# Mutating a nanobody against a Mortierellaceae thioredoxin domain-containing protein

The surface this nanobody covers on its target, a thioredoxin domain-containing protein from Mortierellaceae, runs from a largely hydrophobic patch between helices to a neighbouring loop and strand bearing basic side chains. Every structure here is computed, and each mutation's effect is inferred from the modelled interface rather than measured.

Target sequence: MVRDIKSLTEFQTLIASGRKIVVHFQKSLAEPCLRFVPKFEAFSQDHEGIEFVAVDIELLPEVARGAGIEAIPTVMAYDGKRVVHWHVGGGVDDLQYLIERFD

Starting nanobody: EVQLVESGGGLVQPGGSLRLSCAASGFTFISYALAWFRQAPGKEREGVSGISIFLDSTYYADSVKGRFTISSDNAKNTVYLQMNSLRPEDTAVYYCARLKVPLSLSDDIEDYAYWGKGTLVTVSS

Computed backbone of the complex, before any changes:
């Protein structure tokens, strides 16, 4: 299940929780993201120990500005507050590689 | 180019205070964590404190908790380390460093690139 982040404060609180988190930075109506969203959702259901979230950079411009996100989709893996891996693009093989960077 | 310039070091008596500054340039200031490390003579460089403005998060080494405070002035692109209740064991060169990866915070020295030249803090009677 993918959680939609609704505010910068919600994002900051989630990262501070110390959990393993995978973030999809998206524009919800952009074609590459539309193709990736169902793949991301399906992938999330196979990995229950990881929190999967989506951030729409048009709805949360303060996150986009702080993050310097220029390409979508972009995926980042947080282990606690540390980004352990990230990539641009919506490949399932890239997602598998990314979650393998978790300890 | 990324530049980090430390200042504010000096000689202080035990129990005294100092405020270090790290002026940053050459990157998007709010996107990258900054941290203070220190190196005493004959010892390895060790983490002191770090801050991520983006994550609104900080960390402190156990040895400095309650005595040191990290903060930032985002308008001046500057991070501060307020050091109170200083001890002789705090004597070291203090370095400012920037994290390699944006949107992150880490206490691991290997995650940091771009180092300042350091500022010397001497705590002695």

Numbering is sequential along each chain, not by an antibody scheme. Mutations are always in the binder.

## Step 1: F54Y

F54 in CDR2 rests against target F11, V63 and G66, and its backbone hydrogen-bonds to Q12. With tyrosine, predicted affinity falls sharply. No reliable pose emerges, but the hydroxyl may suit this greasy patch poorly.

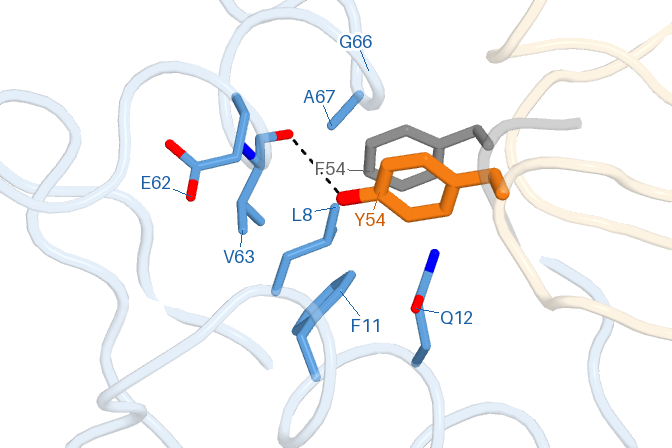
F54Y near target F11, V63 and G66, with the old side chain gray, the new one orange and target residues blue. The close-ups each come from a single predicted structure, whose polar contacts are dashed; the description keeps to bonds found in a majority of the models.

## Step 2: S104M

S104 in CDR3 touches target R82 and V83 and hydrogen-bonds to the backbone of K81 and V83. The mutant is predicted to bind far worse. Its placement is uncertain; methionine lacks the hydroxyl and is probably too bulky.

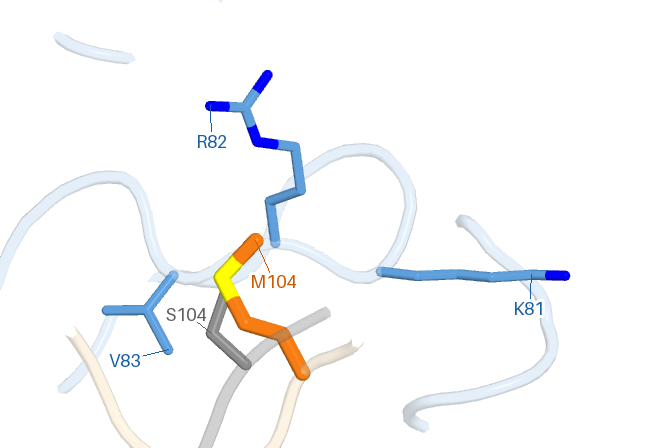
S104M beside target K81, R82 and V83.

## Step 3: L55I

L55 in CDR2 leans on target I15. Isoleucine is predicted to bind more weakly. Without a dependable pose, one can only guess that branching nearer the backbone spoils the fit.

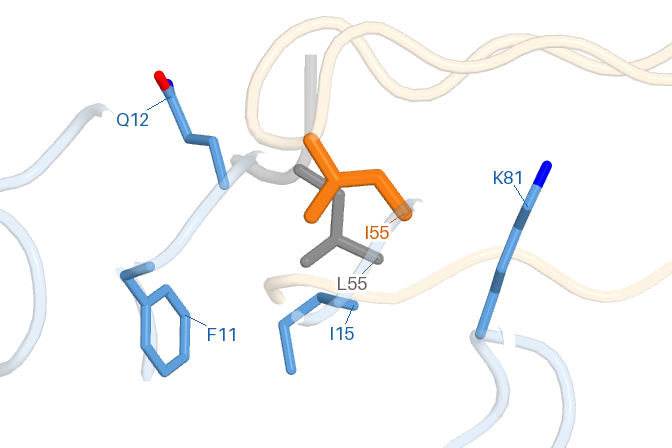
L55I near target F11, Q12, I15 and K81.

## Step 4: L103V/S104M

In CDR3, L103 contacts target A67 and M76, with a backbone hydrogen bond to Y78, while S104 lies along target K81 to V83. Predicted affinity drops steeply, and the complex cannot be modelled reliably. S104M does that alone, so valine's effect is unknown.

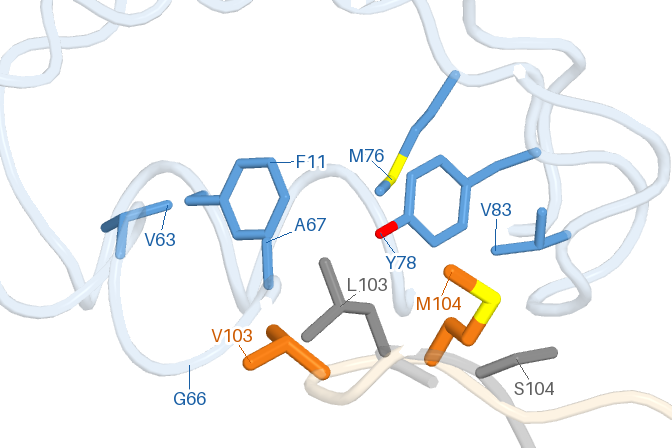
L103V/S104M near target A67, M76, Y78 and V83.

## Step 5: D108R

D108 in CDR3 has no consistent partner on the target. The arginine version is predicted to bind better and becomes the current lead.

R108 lies against target R82 despite their shared charge, as flat guanidinium groups sometimes do. Binder S57 gains a hydrogen bond to target K81, while L103 loses target M76 and S104 loses its bonds to the target backbone. This mixed picture does not clearly explain the gain.

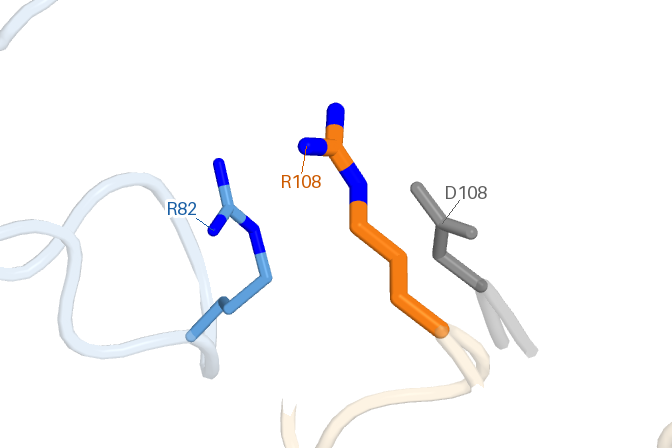
D108R beside target R82.

## Step 6: S104T

In the current lead, S104 sits against target V83. Threonine is predicted to bind far more weakly and yields no trustworthy pose. Since the hydroxyl remains, the added methyl is the likely problem.

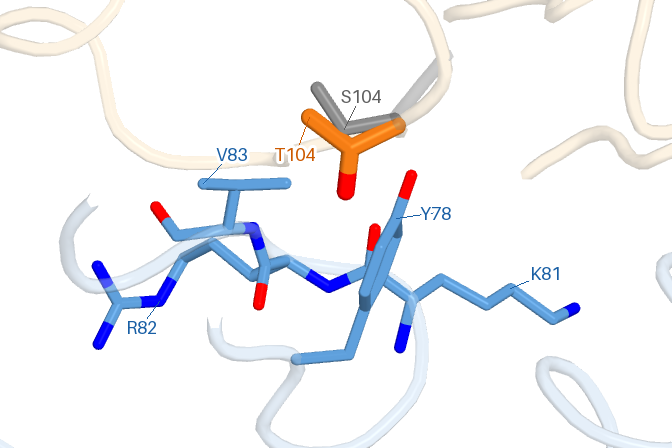
S104T laid onto the earlier design's pose, near target Y78, K81, R82 and V83.

## Step 7: T28E/L34I

Neither CDR1 residue touches the target steadily. Predicted affinity rises, and both mutations join the current lead.

E28 forms a salt bridge with target R65, while I34 makes no lasting contact. Binder F54 gains packing against target Q12, though S31 loses target G66 and S104 loosens from target V83. The charge pair is a plausible cause, but neither mutation is tested alone.

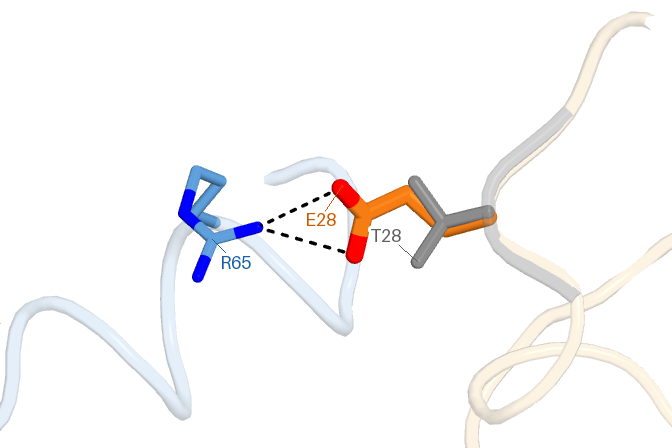
T28E beside target R65, with the old binder laid onto the new pose.

## Step 8: S104T

S104 now only grazes target Y78, K81, R82 and V83. Predicted affinity again plunges, with no settled pose. Even a lightly contacting serine may have no room for a branch.

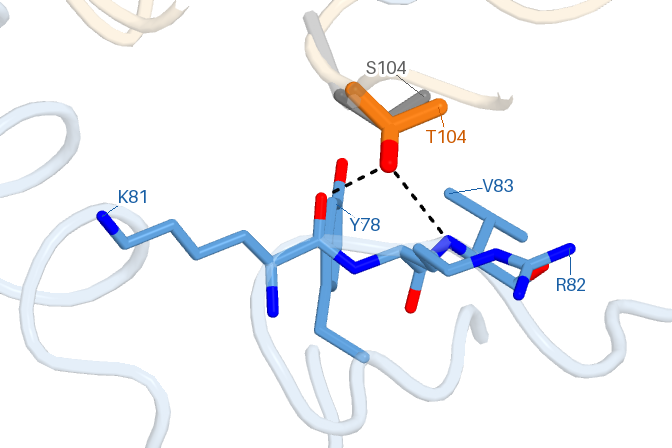
S104T near target Y78, K81, R82 and V83.

## Step 9: D111N

D111 in CDR3 makes a salt bridge with target R82. Asparagine is predicted to bind much worse, and the binder's position becomes uncertain. The shapes are similar, so the charge probably matters, either for that bridge or for the loop's conformation.

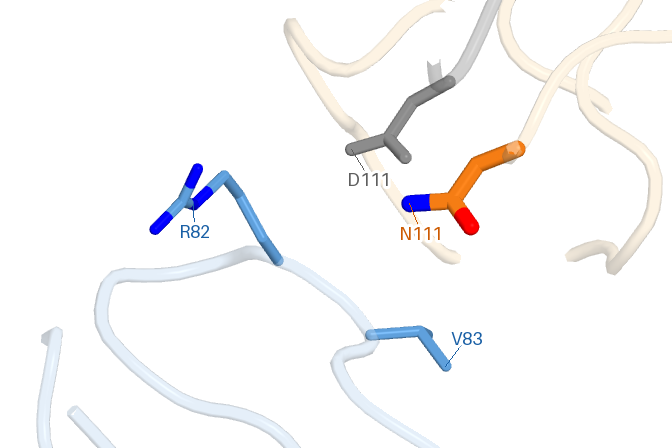
D111N near target R82 and V83.

## Step 10: L105A

L105 in CDR3 packs against target K81 and makes backbone-to-backbone hydrogen bonds with K81 and R82. Predicted affinity is essentially unchanged, and the current lead keeps leucine. Alanine loses the packing but retains the bonds, suggesting that the main chain does the work.

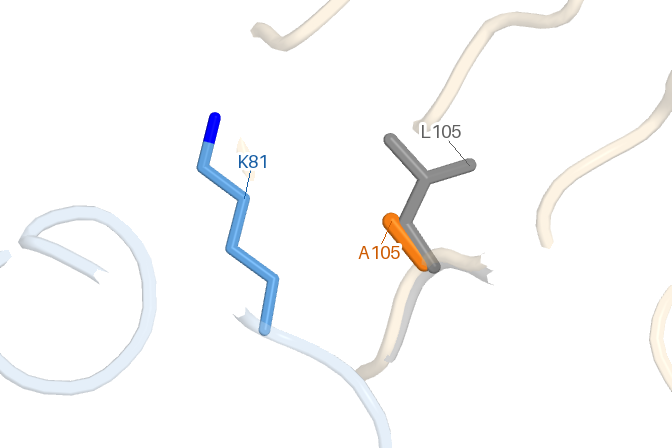
L105A beside target K81.

## Step 11: R108D

R108 rests on target R82, and this mutation restores the starting aspartate. The revertant is predicted to bind worse, so arginine stays. D108 hardly reaches R82, so its opposite charge apparently buys no useful pairing.

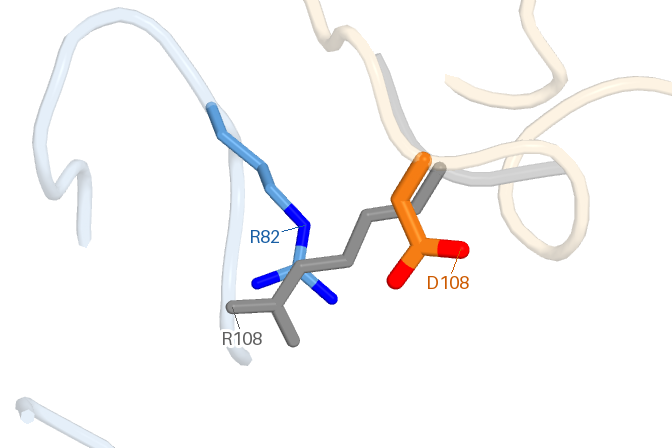
R108D beside target R82.

## Step 12: L103G

Binder L103 now presses on target G66 and A67. With glycine, the design is predicted to bind far more tightly and becomes the current lead.

The G103 backbone hydrogen-bonds to target Y78 and to the backbone of G66. In CDR1, I30 and S31 gain contacts with target R65, and S31 also with G66. Binder F54 stops packing against target Q12, and D111 loses its salt bridge. Removing the side chain probably lets the loop settle closer and use its backbone.

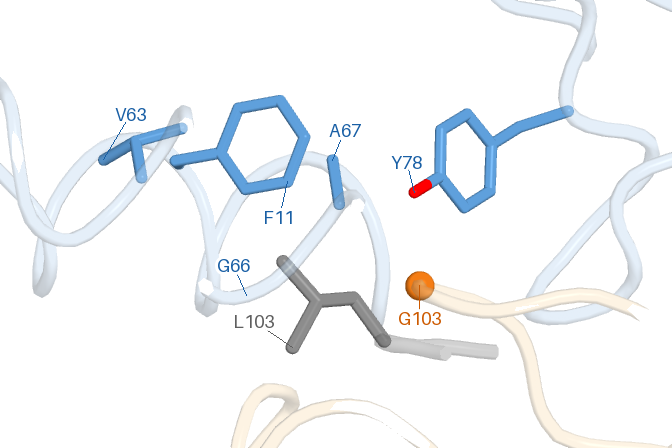
L103G near target G66, A67 and Y78.

## Step 13: R108N

R108 now both touches target R82 and forms a salt bridge with the target's D103. Predicted affinity holds about level, and the mutation is not kept. N108 only brushes R82, but binder D111 regains its bridge to that residue, which may compensate. Avoiding aspartate here may matter more than having arginine.

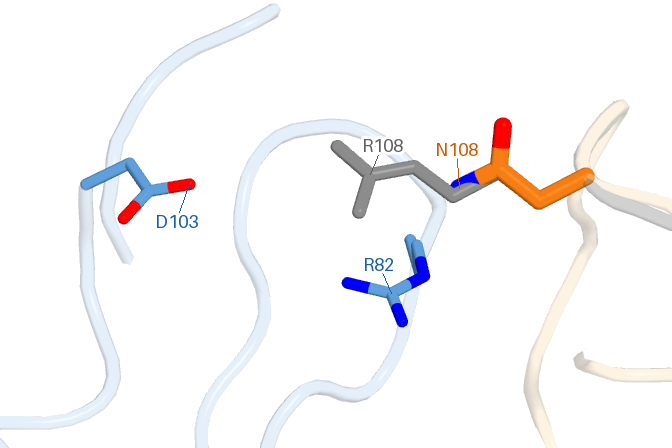
R108N near target R82 and D103.

## Step 14: F54L/R108S

F54 nestles among target L8, F11, V63, G66 and A67, while R108 meets target R82 and D103. The pair is predicted to bind more weakly.

L54 no longer reaches L8 or V63, and S108 has no stable contact, although binder L55 picks up target K81 and the D111 bridge returns. Poorer filling of the hydrophobic patch is a reasonable suspect, but the mutations are not separated.

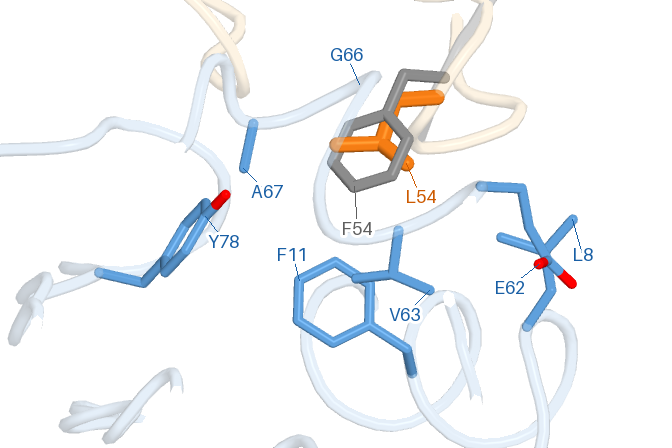
F54L among target L8, F11, V63, G66 and A67.

## Step 15: F54S

Here F54, spanning that same helical patch, changes alone. Predicted affinity falls a long way. Serine keeps only the backbone bond to target Q12 and contact with G66, which suggests that the ring's hydrophobic packing is what counts.

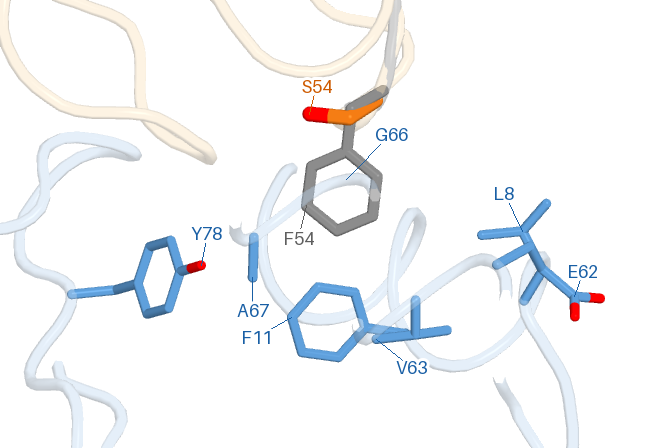
F54S among target L8, F11, V63, G66 and A67.

## Step 16: F54Y/S104N

F54 fills the helical patch, and S104 touches target V83 and hydrogen-bonds to its backbone. This combination is predicted to bind far worse.

Y54 adds a hydrogen bond to the backbone of target V63 but loses L8. N104 keeps the V83 contacts and adds target R82. Elsewhere, binder L55 gains target Y78, but I30 and S31 part from target R65, and V101 from target V83. The larger residues may displace the loops, though the blame cannot be divided.

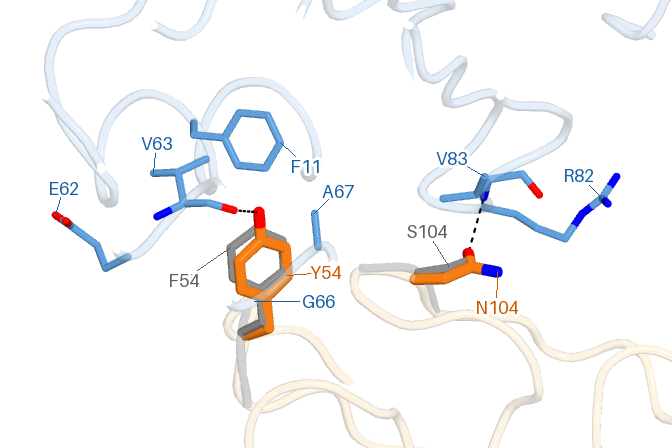
F54Y/S104N near target F11, V63, R82 and V83.

## Step 17: E28I/R108K

E28 pairs with target R65, and R108 with target D103 while lying against R82. Predicted affinity barely moves, so the current lead stands.

I28 only skims R65, K108 keeps R82 but loses D103, and binder D111 bridges to R82 again. The lost salt bridges seem dispensable here, unless the changes offset each other.

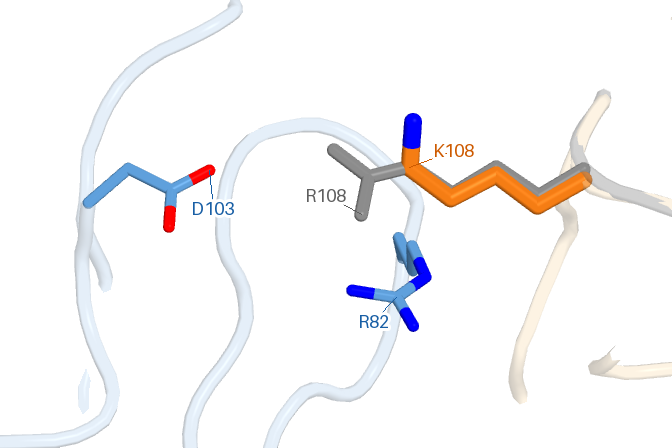
R108K near target R82 and D103.

## The final design: T28E/L34I/L103G/D108R

The best design is the one from step 12. It is predicted to bind far better than the start, and its interface is modelled with confidence.

Final sequence: EVQLVESGGGLVQPGGSLRLSCAASGFEFISYAIAWFRQAPGKEREGVSGISIFLDSTYYADSVKGRFTISSDNAKNTVYLQMNSLRPEDTAVYYCARLKVPGSLSDRIEDYAYWGKGTLVTVSS

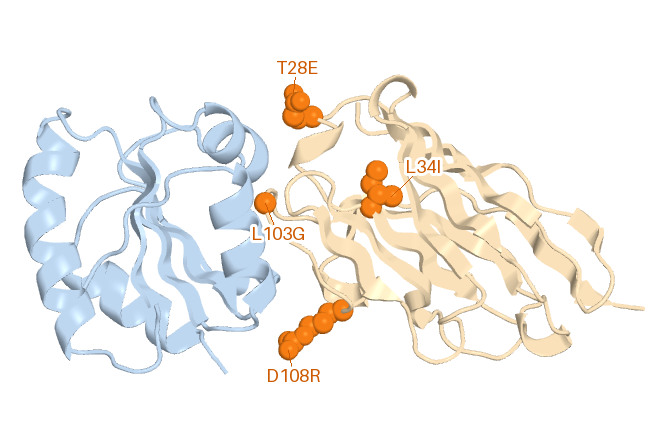
The whole final complex, with the target pale blue, the binder pale orange and side chains that differ from the start as orange spheres.

## What this target wants from a binder

The predictions favor phenylalanine at binder position 54, covering the hydrophobic patch around target L8, F11 and V63, with leucine at 55 against target I15. In CDR3 they favor small residues and backbone hydrogen bonds: G103 against target G66 and Y78, S104 against target V83, and the main chain of 105, leucine or alanine, against target K81.

The charged rim looks more flexible. Binder E28 complements target R65 without appearing essential, and position 108 accepts arginine, asparagine or, alongside E28I, lysine. Aspartate is favored over asparagine at 111, although that comparison predates G103 and the final model lacks its salt bridge.

The predictions argue against tyrosine or smaller side chains at 54, isoleucine at 55, residues larger than serine at 104, and aspartate at 108.